# Designing a nanobody against a DUF4286 domain-containing protein

The target is a DUF4286 domain-containing protein from Acidobacteriota.

Target sequence: MFCYEVRAAVEDRLRGDFEAYMLAKHIADVLETGCFVRARFESNEGYYATSYIATDKGEIDRYLEHYTEAMRDDFKVHFPVGIELSRTISEE

Starting nanobody, numbered sequentially along the chain: QVQLQESGGGLVQPGGSLRLSCAASGSTPNIKYRGWYRQVPGKERELVATIINERIEFFADSARGRFTISRGNAKNTVYLQMNNLKPEDTAVYYCWSGKSISSTLSTWGQGTQVTVSS

Backbone model:
Amino acid sequence: MFCYEVRAAVEDRLRGDFEAYMLAKHIADVLETGCFVRARFESNEGYYATSYIATDKGEIDRYLEHYTEAMRDDFKVHFPVGIELSRTISEE
Amino acid sequence: QVQLQESGGGLVQPGGSLRLSCAASGSTPNIKYRGWYRQVPGKERELVATIINERIEFFADSARGRFTISRGNAKNTVYLQMNNLKPEDTAVYYCWSGKSISSTLSTWGQGTQVTVSS
Repeated sequence: MFCYEVRAAVEDRLRGDFEAYMLAKHIADVLETGCFVRARFESNEGYYATSYIATDKGEIDRYLEHYTEAMRDDFKVHFPVGIELSRTISEE
Repeated sequence: QVQLQESGGGLVQPGGSLRLSCAASGSTPNIKYRGWYRQVPGKERELVATIINERIEFFADSARGRFTISRGNAKNTVYLQMNNLKPEDTAVYYCWSGKSISSTLSTWGQGTQVTVSS
């Protein structure tokens, strides 16, 4: 299994709106691409981590090639400022 | 209508573990969200963990890395496994379910007390 992790450093004023958006829409939309089988979303002091689990790395590559631009555009519409993102890929 | 019943609360020492159970009965169409809130006296309820459509798990900062959420098969039960418990985890824990994360149509259990004390 491979993990695509997105970390979000979220300003305190945005945490409520960010959690609502992620849990109501964004994570589900990512899963609807069919590239990932499940997700885990964690709140940490100062940041959030969203882990998307894929059966292999090729599925992550497919997501990044075909879907990430649209997902990032939608995210930016909802949160134009105040959130800094970073991404990692790991094998589990 | 959905009815929720919690069990598994109690007194435990710091570092200990408890497993909370939430059994759902009645009609459950369109229920996407199942999970747990907790409430310390004098504070608002806070979300601890939720599972969404059986594929998405959420953990609040207070639960991260120590708690897991799972479903039982044919019993319509959701579990919260709480490990490495700390005194600040002392609260009334409420099972909840809803059609959205912030819906006023959420259903709540009656609560179960968790006390972490030496």

All structures and effects described here come from a structural model, so they are plausible predictions that no experiment has checked.

## CDR2 and the neighboring loops

The first variant makes the CDR2 change R55N. R55 rests against target L31, hydrogen-bonds to the backbone of target F36 and V37, and pairs backbone to backbone with target A39. Computed binding goes up, and this variant becomes the parent. N55 gives up the bonds to F36 and V37, keeps L31 and A39, and now touches target R38. A short, neutral side chain probably fits beside that arginine better than a long, positive one.

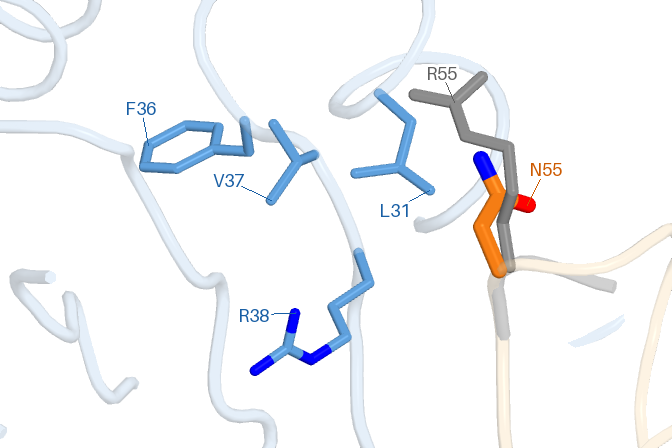
R55N near target L31, F36, V37 and R38, with the old side chain in gray, the new one in orange and the target's residues in blue. Only one of the repeated predictions is pictured each time, with dashes for its possible hydrogen bonds; the description keeps to bonds found in a majority of the models.

Next, Y33W, N55T and I101M alter all three CDRs. Y33 hydrogen-bonds to the backbone of target L23, I101 touches the same helix residue, and N55 sits against target L31 and R38. The result is a large drop in computed binding. W33 touches L23 without the hydrogen bond, and T55 keeps only the A39 backbone pairing. M101 reaches target A20 as well as L23, and binder D61 gains a bond to the backbone of target E45. The losses at 33 and 55 may outweigh these gains, but their effects cannot be separated.

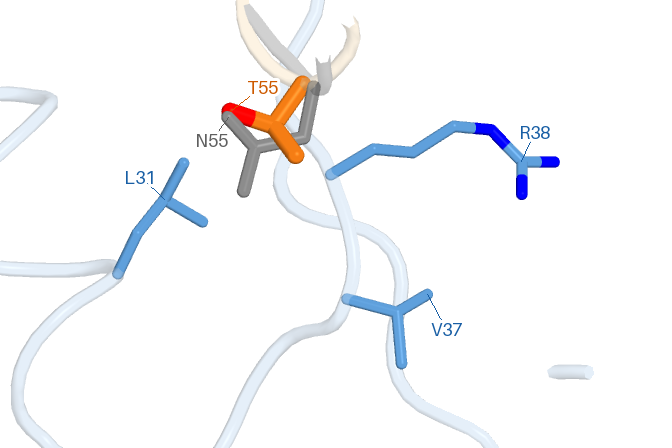
N55T beside target L31, V37 and R38.

Y33F, I52F and I56L all change residues that face the helical surface. Y33 and I52 meet target L23, while I56 lies against target I27, A28 and L31. Computed binding goes down sharply, and the model cannot place the nanobody reliably. Removing the tyrosine hydroxyl, adding a ring at 52 or moving the branch point at 56 could each spoil the fit.

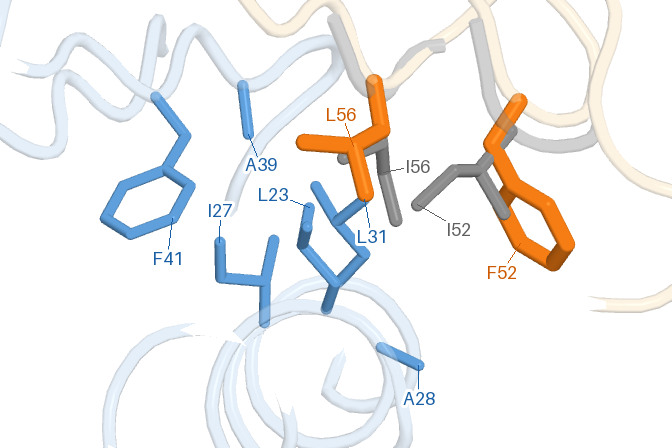
I56L and I52F among target L23, I27, A28, L31, A39 and F41.

N55P alone replaces the asparagine that touches target L31 and R38 and pairs with A39. Computed binding goes down a long way, leaving no trustworthy binding geometry. Proline has no backbone NH and restricts the chain's angles, so it plausibly disrupts the way CDR2 joins the target's strand.

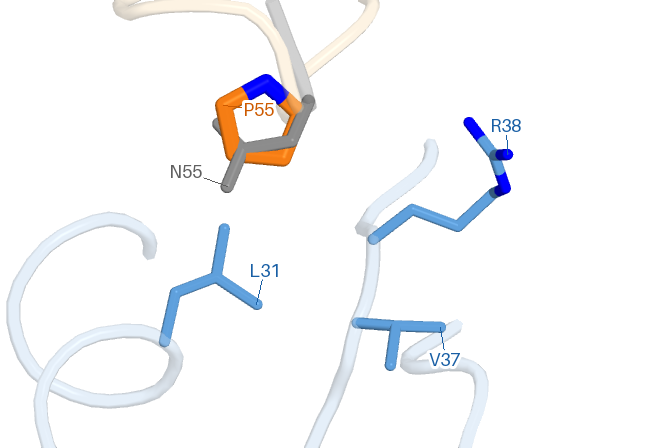
N55P next to target L31, V37 and R38.

Another variant combines Y33T, I52G and N55Y. In the parent, Y33 and I52 contact target L23, and N55 contacts target L31, R38 and A39. Computed binding falls steeply, and the docking is too uncertain to read contacts from. Shrinking both residues at L23 may leave a gap, and tyrosine may be too bulky at 55.

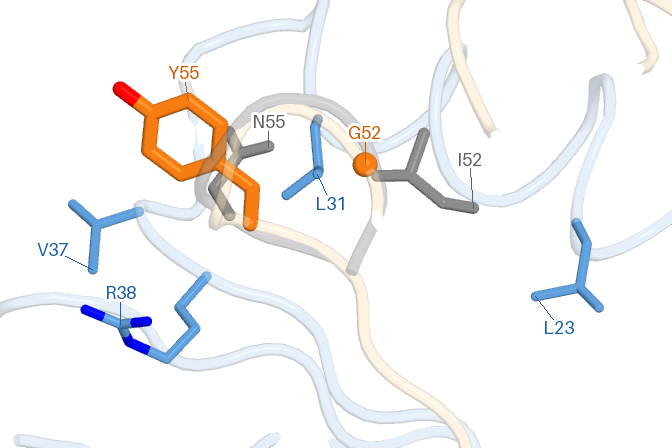
N55Y and I52G with target L23, L31, V37 and R38.

## The strand pairing and the side chains along it

Y33D, E57D and I101E put acidic residues at three positions. Y33 and I101 meet target L23, and the backbone of E57 pairs with target A39 and F41. Computed binding goes far down, with no dependable arrangement of the two proteins. Carboxylates are costly to bury beside a leucine, which is a likely cause, although the shorter side chain at 57 may contribute.

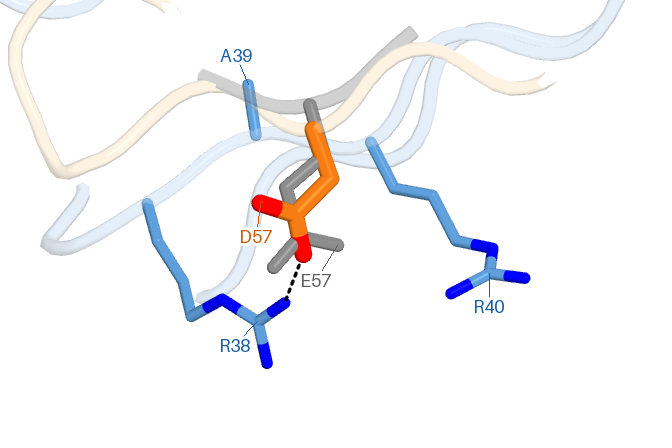
E57D near target R38, A39 and R40.

E57S changes only the glutamate whose backbone bonds to target A39 and F41. Here computed binding goes down. S57 keeps the same pairing, so the backbone contacts do not explain the loss. Target R40 lies between those residues in the strand, and a long acidic side chain probably complements it in a way serine cannot.

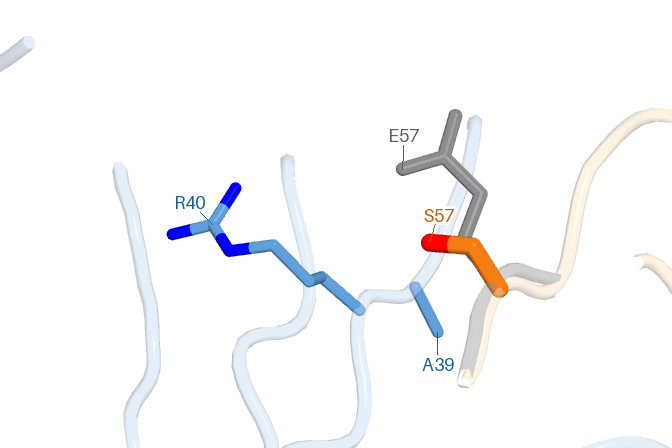
E57S alongside target A39 and R40.

N55Q adds a methylene to the side chain that contacts target L31 and R38. Computed binding goes down relative to the parent. Q55 keeps L31 and the A39 pairing and bonds to the backbone of target V37, but loses R38. This resembles the original arginine, and suggests that length matters here as well as charge: both longer residues reach V37 and miss R38.

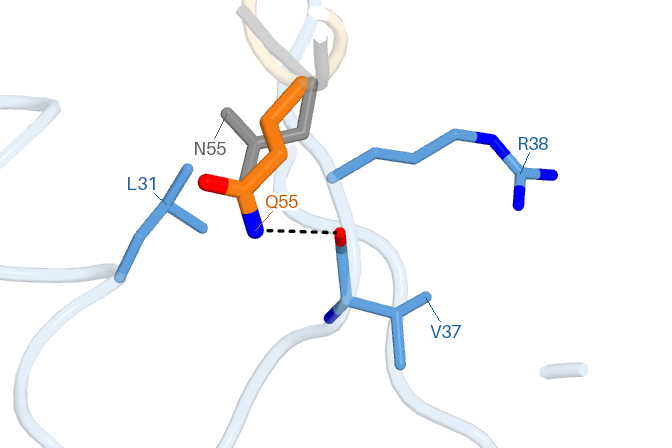
N55Q with target L31, V37 and R38.

The next variant carries F58Y in CDR2, with G98A and S103T in CDR3. F58 lies against target L23, F41 and S43, where helix and strand meet, while G98 and S103 make no consistent target contact. Computed binding goes up, and all three changes join R55N in the new parent.

Y58 keeps the same neighbors, and A98 and T103 still make no consistent contact. Elsewhere, binder K32 gains a hydrogen bond to the backbone of target A24, and binder D61 bonds to the backbone of target E45. Tyrosine may suit a partly polar site while preserving the ring's packing, or the CDR3 changes may steady their loop. No variant tests them separately.

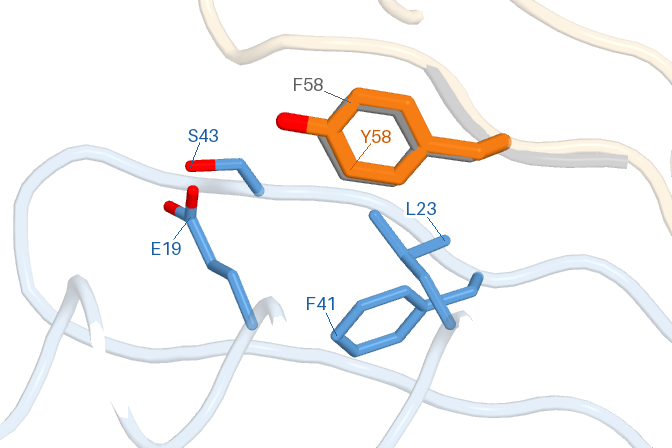
F58Y among target E19, L23, F41 and S43.

I56A, E57I and F59L come together next. I56 contacts target I27, A28 and L31. E57 pairs with target A39 and F41 and, in this parent, forms a salt bridge with R40. F59 lies across target R40 and E42 while its backbone pairs with F41 and S43.

With these changes, computed binding goes down. The backbone pairing survives, but A56 touches only A39, I57 meets R40 without a salt bridge, and L59 loses R40. Binder N55 also loses target L31. The strand pairing apparently needs support from the side chains along it.

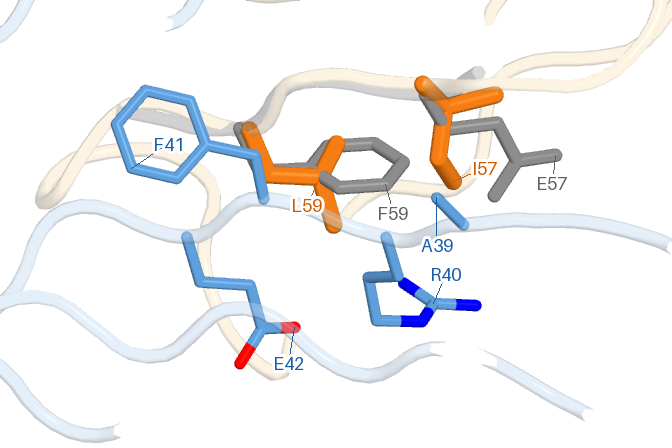
F59L and E57I along target A39, R40, F41 and E42.

I56L, F59I and I101P change the residues that contact, respectively, target I27, A28 and L31, the strand from R40 to S43, and L23. Computed binding takes a large step down. L56 keeps I27 but trades A28 and L31 for A39 and R40. I59 loses R40 and the S43 pairing, and P101 no longer holds L23.

Binder E57 now lies against R40, but binder K32 and Y33 lose their hydrogen bonds to the helix, and N55 loses L31. Such widespread losses suggest that the nanobody has shifted away from the helical surface, though no single change can be blamed.

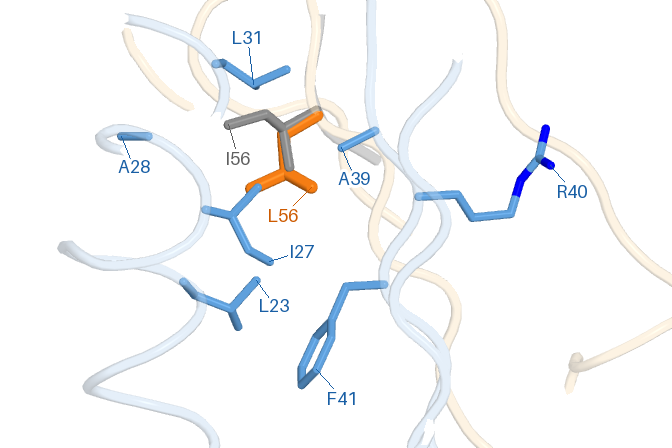
I56L between target L23, I27, A28 and L31 and strand residues A39, R40 and F41.

K32E, I56V and F59P alter the bond from K32 to the backbone of target A24, the contact of I56 with target I27, A28 and L31, and the pairing of F59 with target F41 and S43. Computed binding goes down heavily, and the model finds no convincing complex. Proline in a paired strand is a natural suspect, but the charge reversal and the smaller valine could also matter.

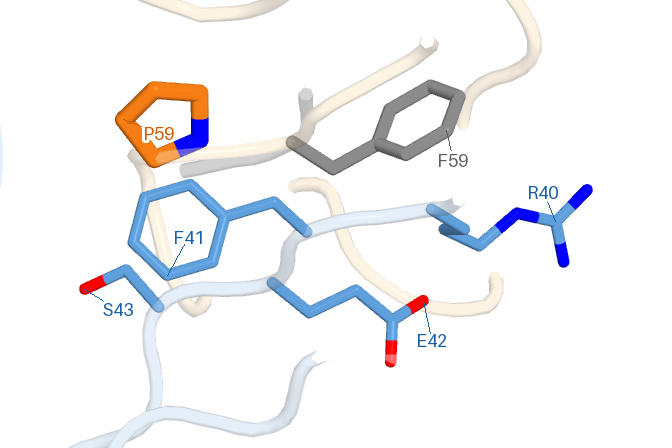
F59P by target R40, F41, E42 and S43, with the variant laid onto the parent's pose.

## The rim of the interface in the three CDRs

S106G removes a CDR3 side chain that has no lasting contact with the target. Computed binding stays about the same, so the parent is kept. G106 makes no contact either, and any added flexibility seems to matter little.

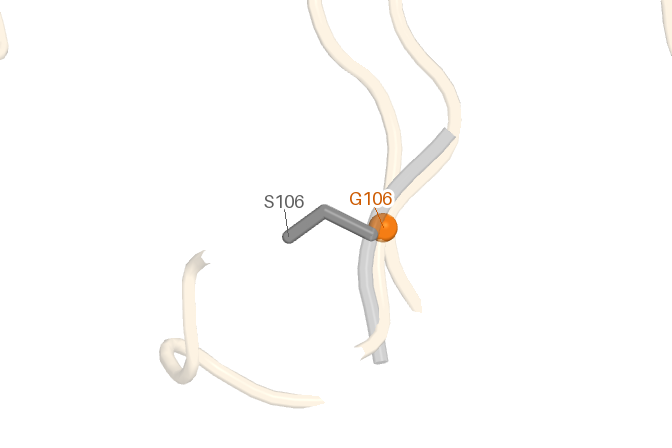
S106G, with no target residue close enough to draw.

In CDR1, N30G replaces another residue without a regular target contact. The change leaves computed binding essentially level and is not carried forward. G30 gains no contact, while binder K32 loses its bond to target A24, which suggests that this bond contributes little.

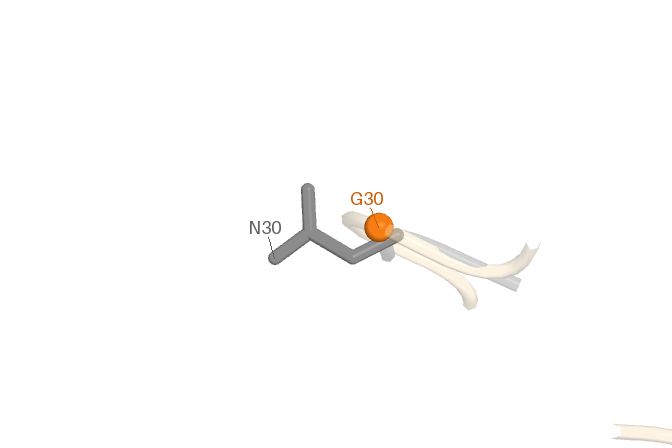
N30G, with no target residue near enough to show.

K32Y, N53Y and N55F introduce aromatic rings. K32 bonds to the backbone of target A24, N53 only grazes target A28, and N55 contacts target L31, R38 and A39. Computed binding goes down by a wide margin. Neither tyrosine finds a stable contact, and F55 retains only the A39 pairing. Since position 55 is sensitive on its own, losing L31 and R38 is a plausible cause, though the tyrosines may share the blame.

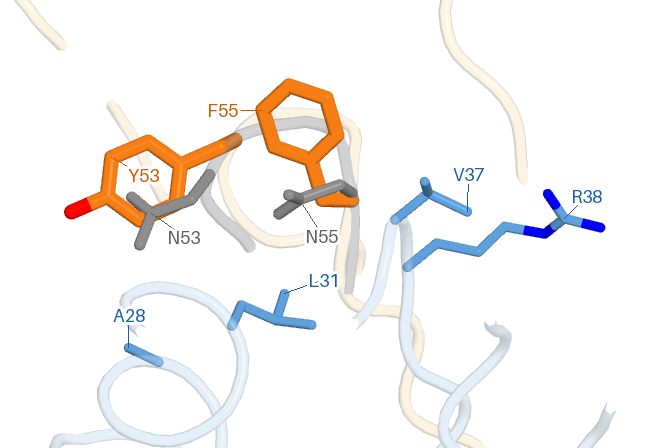
N55F and N53Y near target A28, L31, V37 and R38.

K99R swaps one positive residue for another at a CDR3 position with no persistent target contact. There is no appreciable change in computed binding, and the parent stays. R99 also fails to engage the target, which probably explains the tolerance.

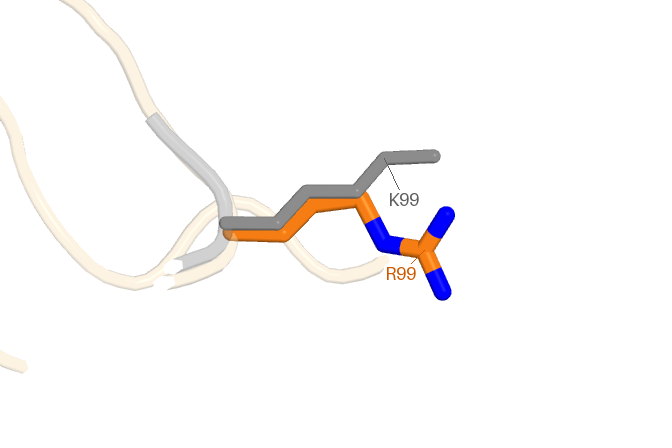
K99R, with no target residue within drawing range.

T104E adds a negative charge to CDR3, where T104 makes no sustained target contact. Computed binding holds roughly steady, and the change is not kept. E104 finds no partner on the target, so its charge probably has little influence there.

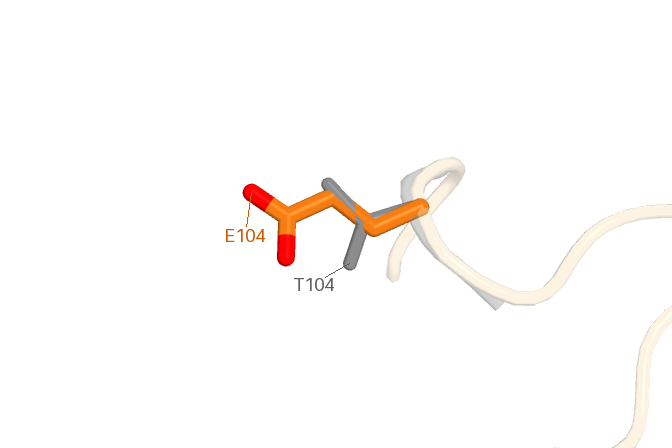
T104E, with no target residue close enough to appear.

## The whole interface

The best design carries R55N, F58Y, G98A and S103T. Its computed binding is far above that of the starting nanobody, and the model is confident about the interface.

Final sequence: QVQLQESGGGLVQPGGSLRLSCAASGSTPNIKYRGWYRQVPGKERELVATIINENIEYFADSARGRFTISRGNAKNTVYLQMNNLKPEDTAVYYCWSAKSISTTLSTWGQGTQVTVSS

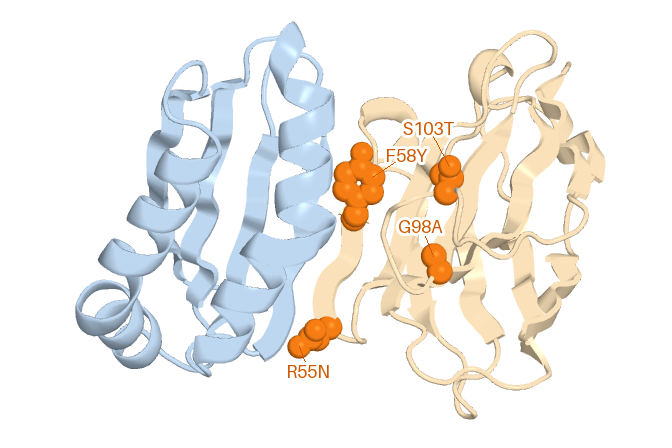
The final complex, with the target in pale blue, the nanobody in pale orange and the side chains that differ from the start as orange spheres.

The predictions favor a binder that extends the target's sheet while covering the adjacent helical surface. Binder positions 55, 57, 59 and 61 pair with the backbone of target A39, F41 and S43. Single changes support a compact asparagine at 55, against target L31 and R38, and glutamate at 57, opposite target R40.

The remaining preferences rest on combined changes and on contacts. They point to isoleucine at 56 for target I27, A28 and L31, an aromatic ring at 58 (tyrosine in the best design), and phenylalanine at 59 across target R40 and E42. Binder Y33, I52, Y58 and I101 surround target L23, with Y33 also bonding to its backbone. Framework residues D61 and R64 hold the end of the strand and the loop at target N44 and E45, but neither is varied here.

The predictions disfavor proline in the pairing segment, longer or bulkier residues at 55, loss of the glutamate at 57, and probably acidic or very small side chains around target L23. Binder positions 30, 99, 104 and 106 tolerate the changes tried, with no predicted gain in binding.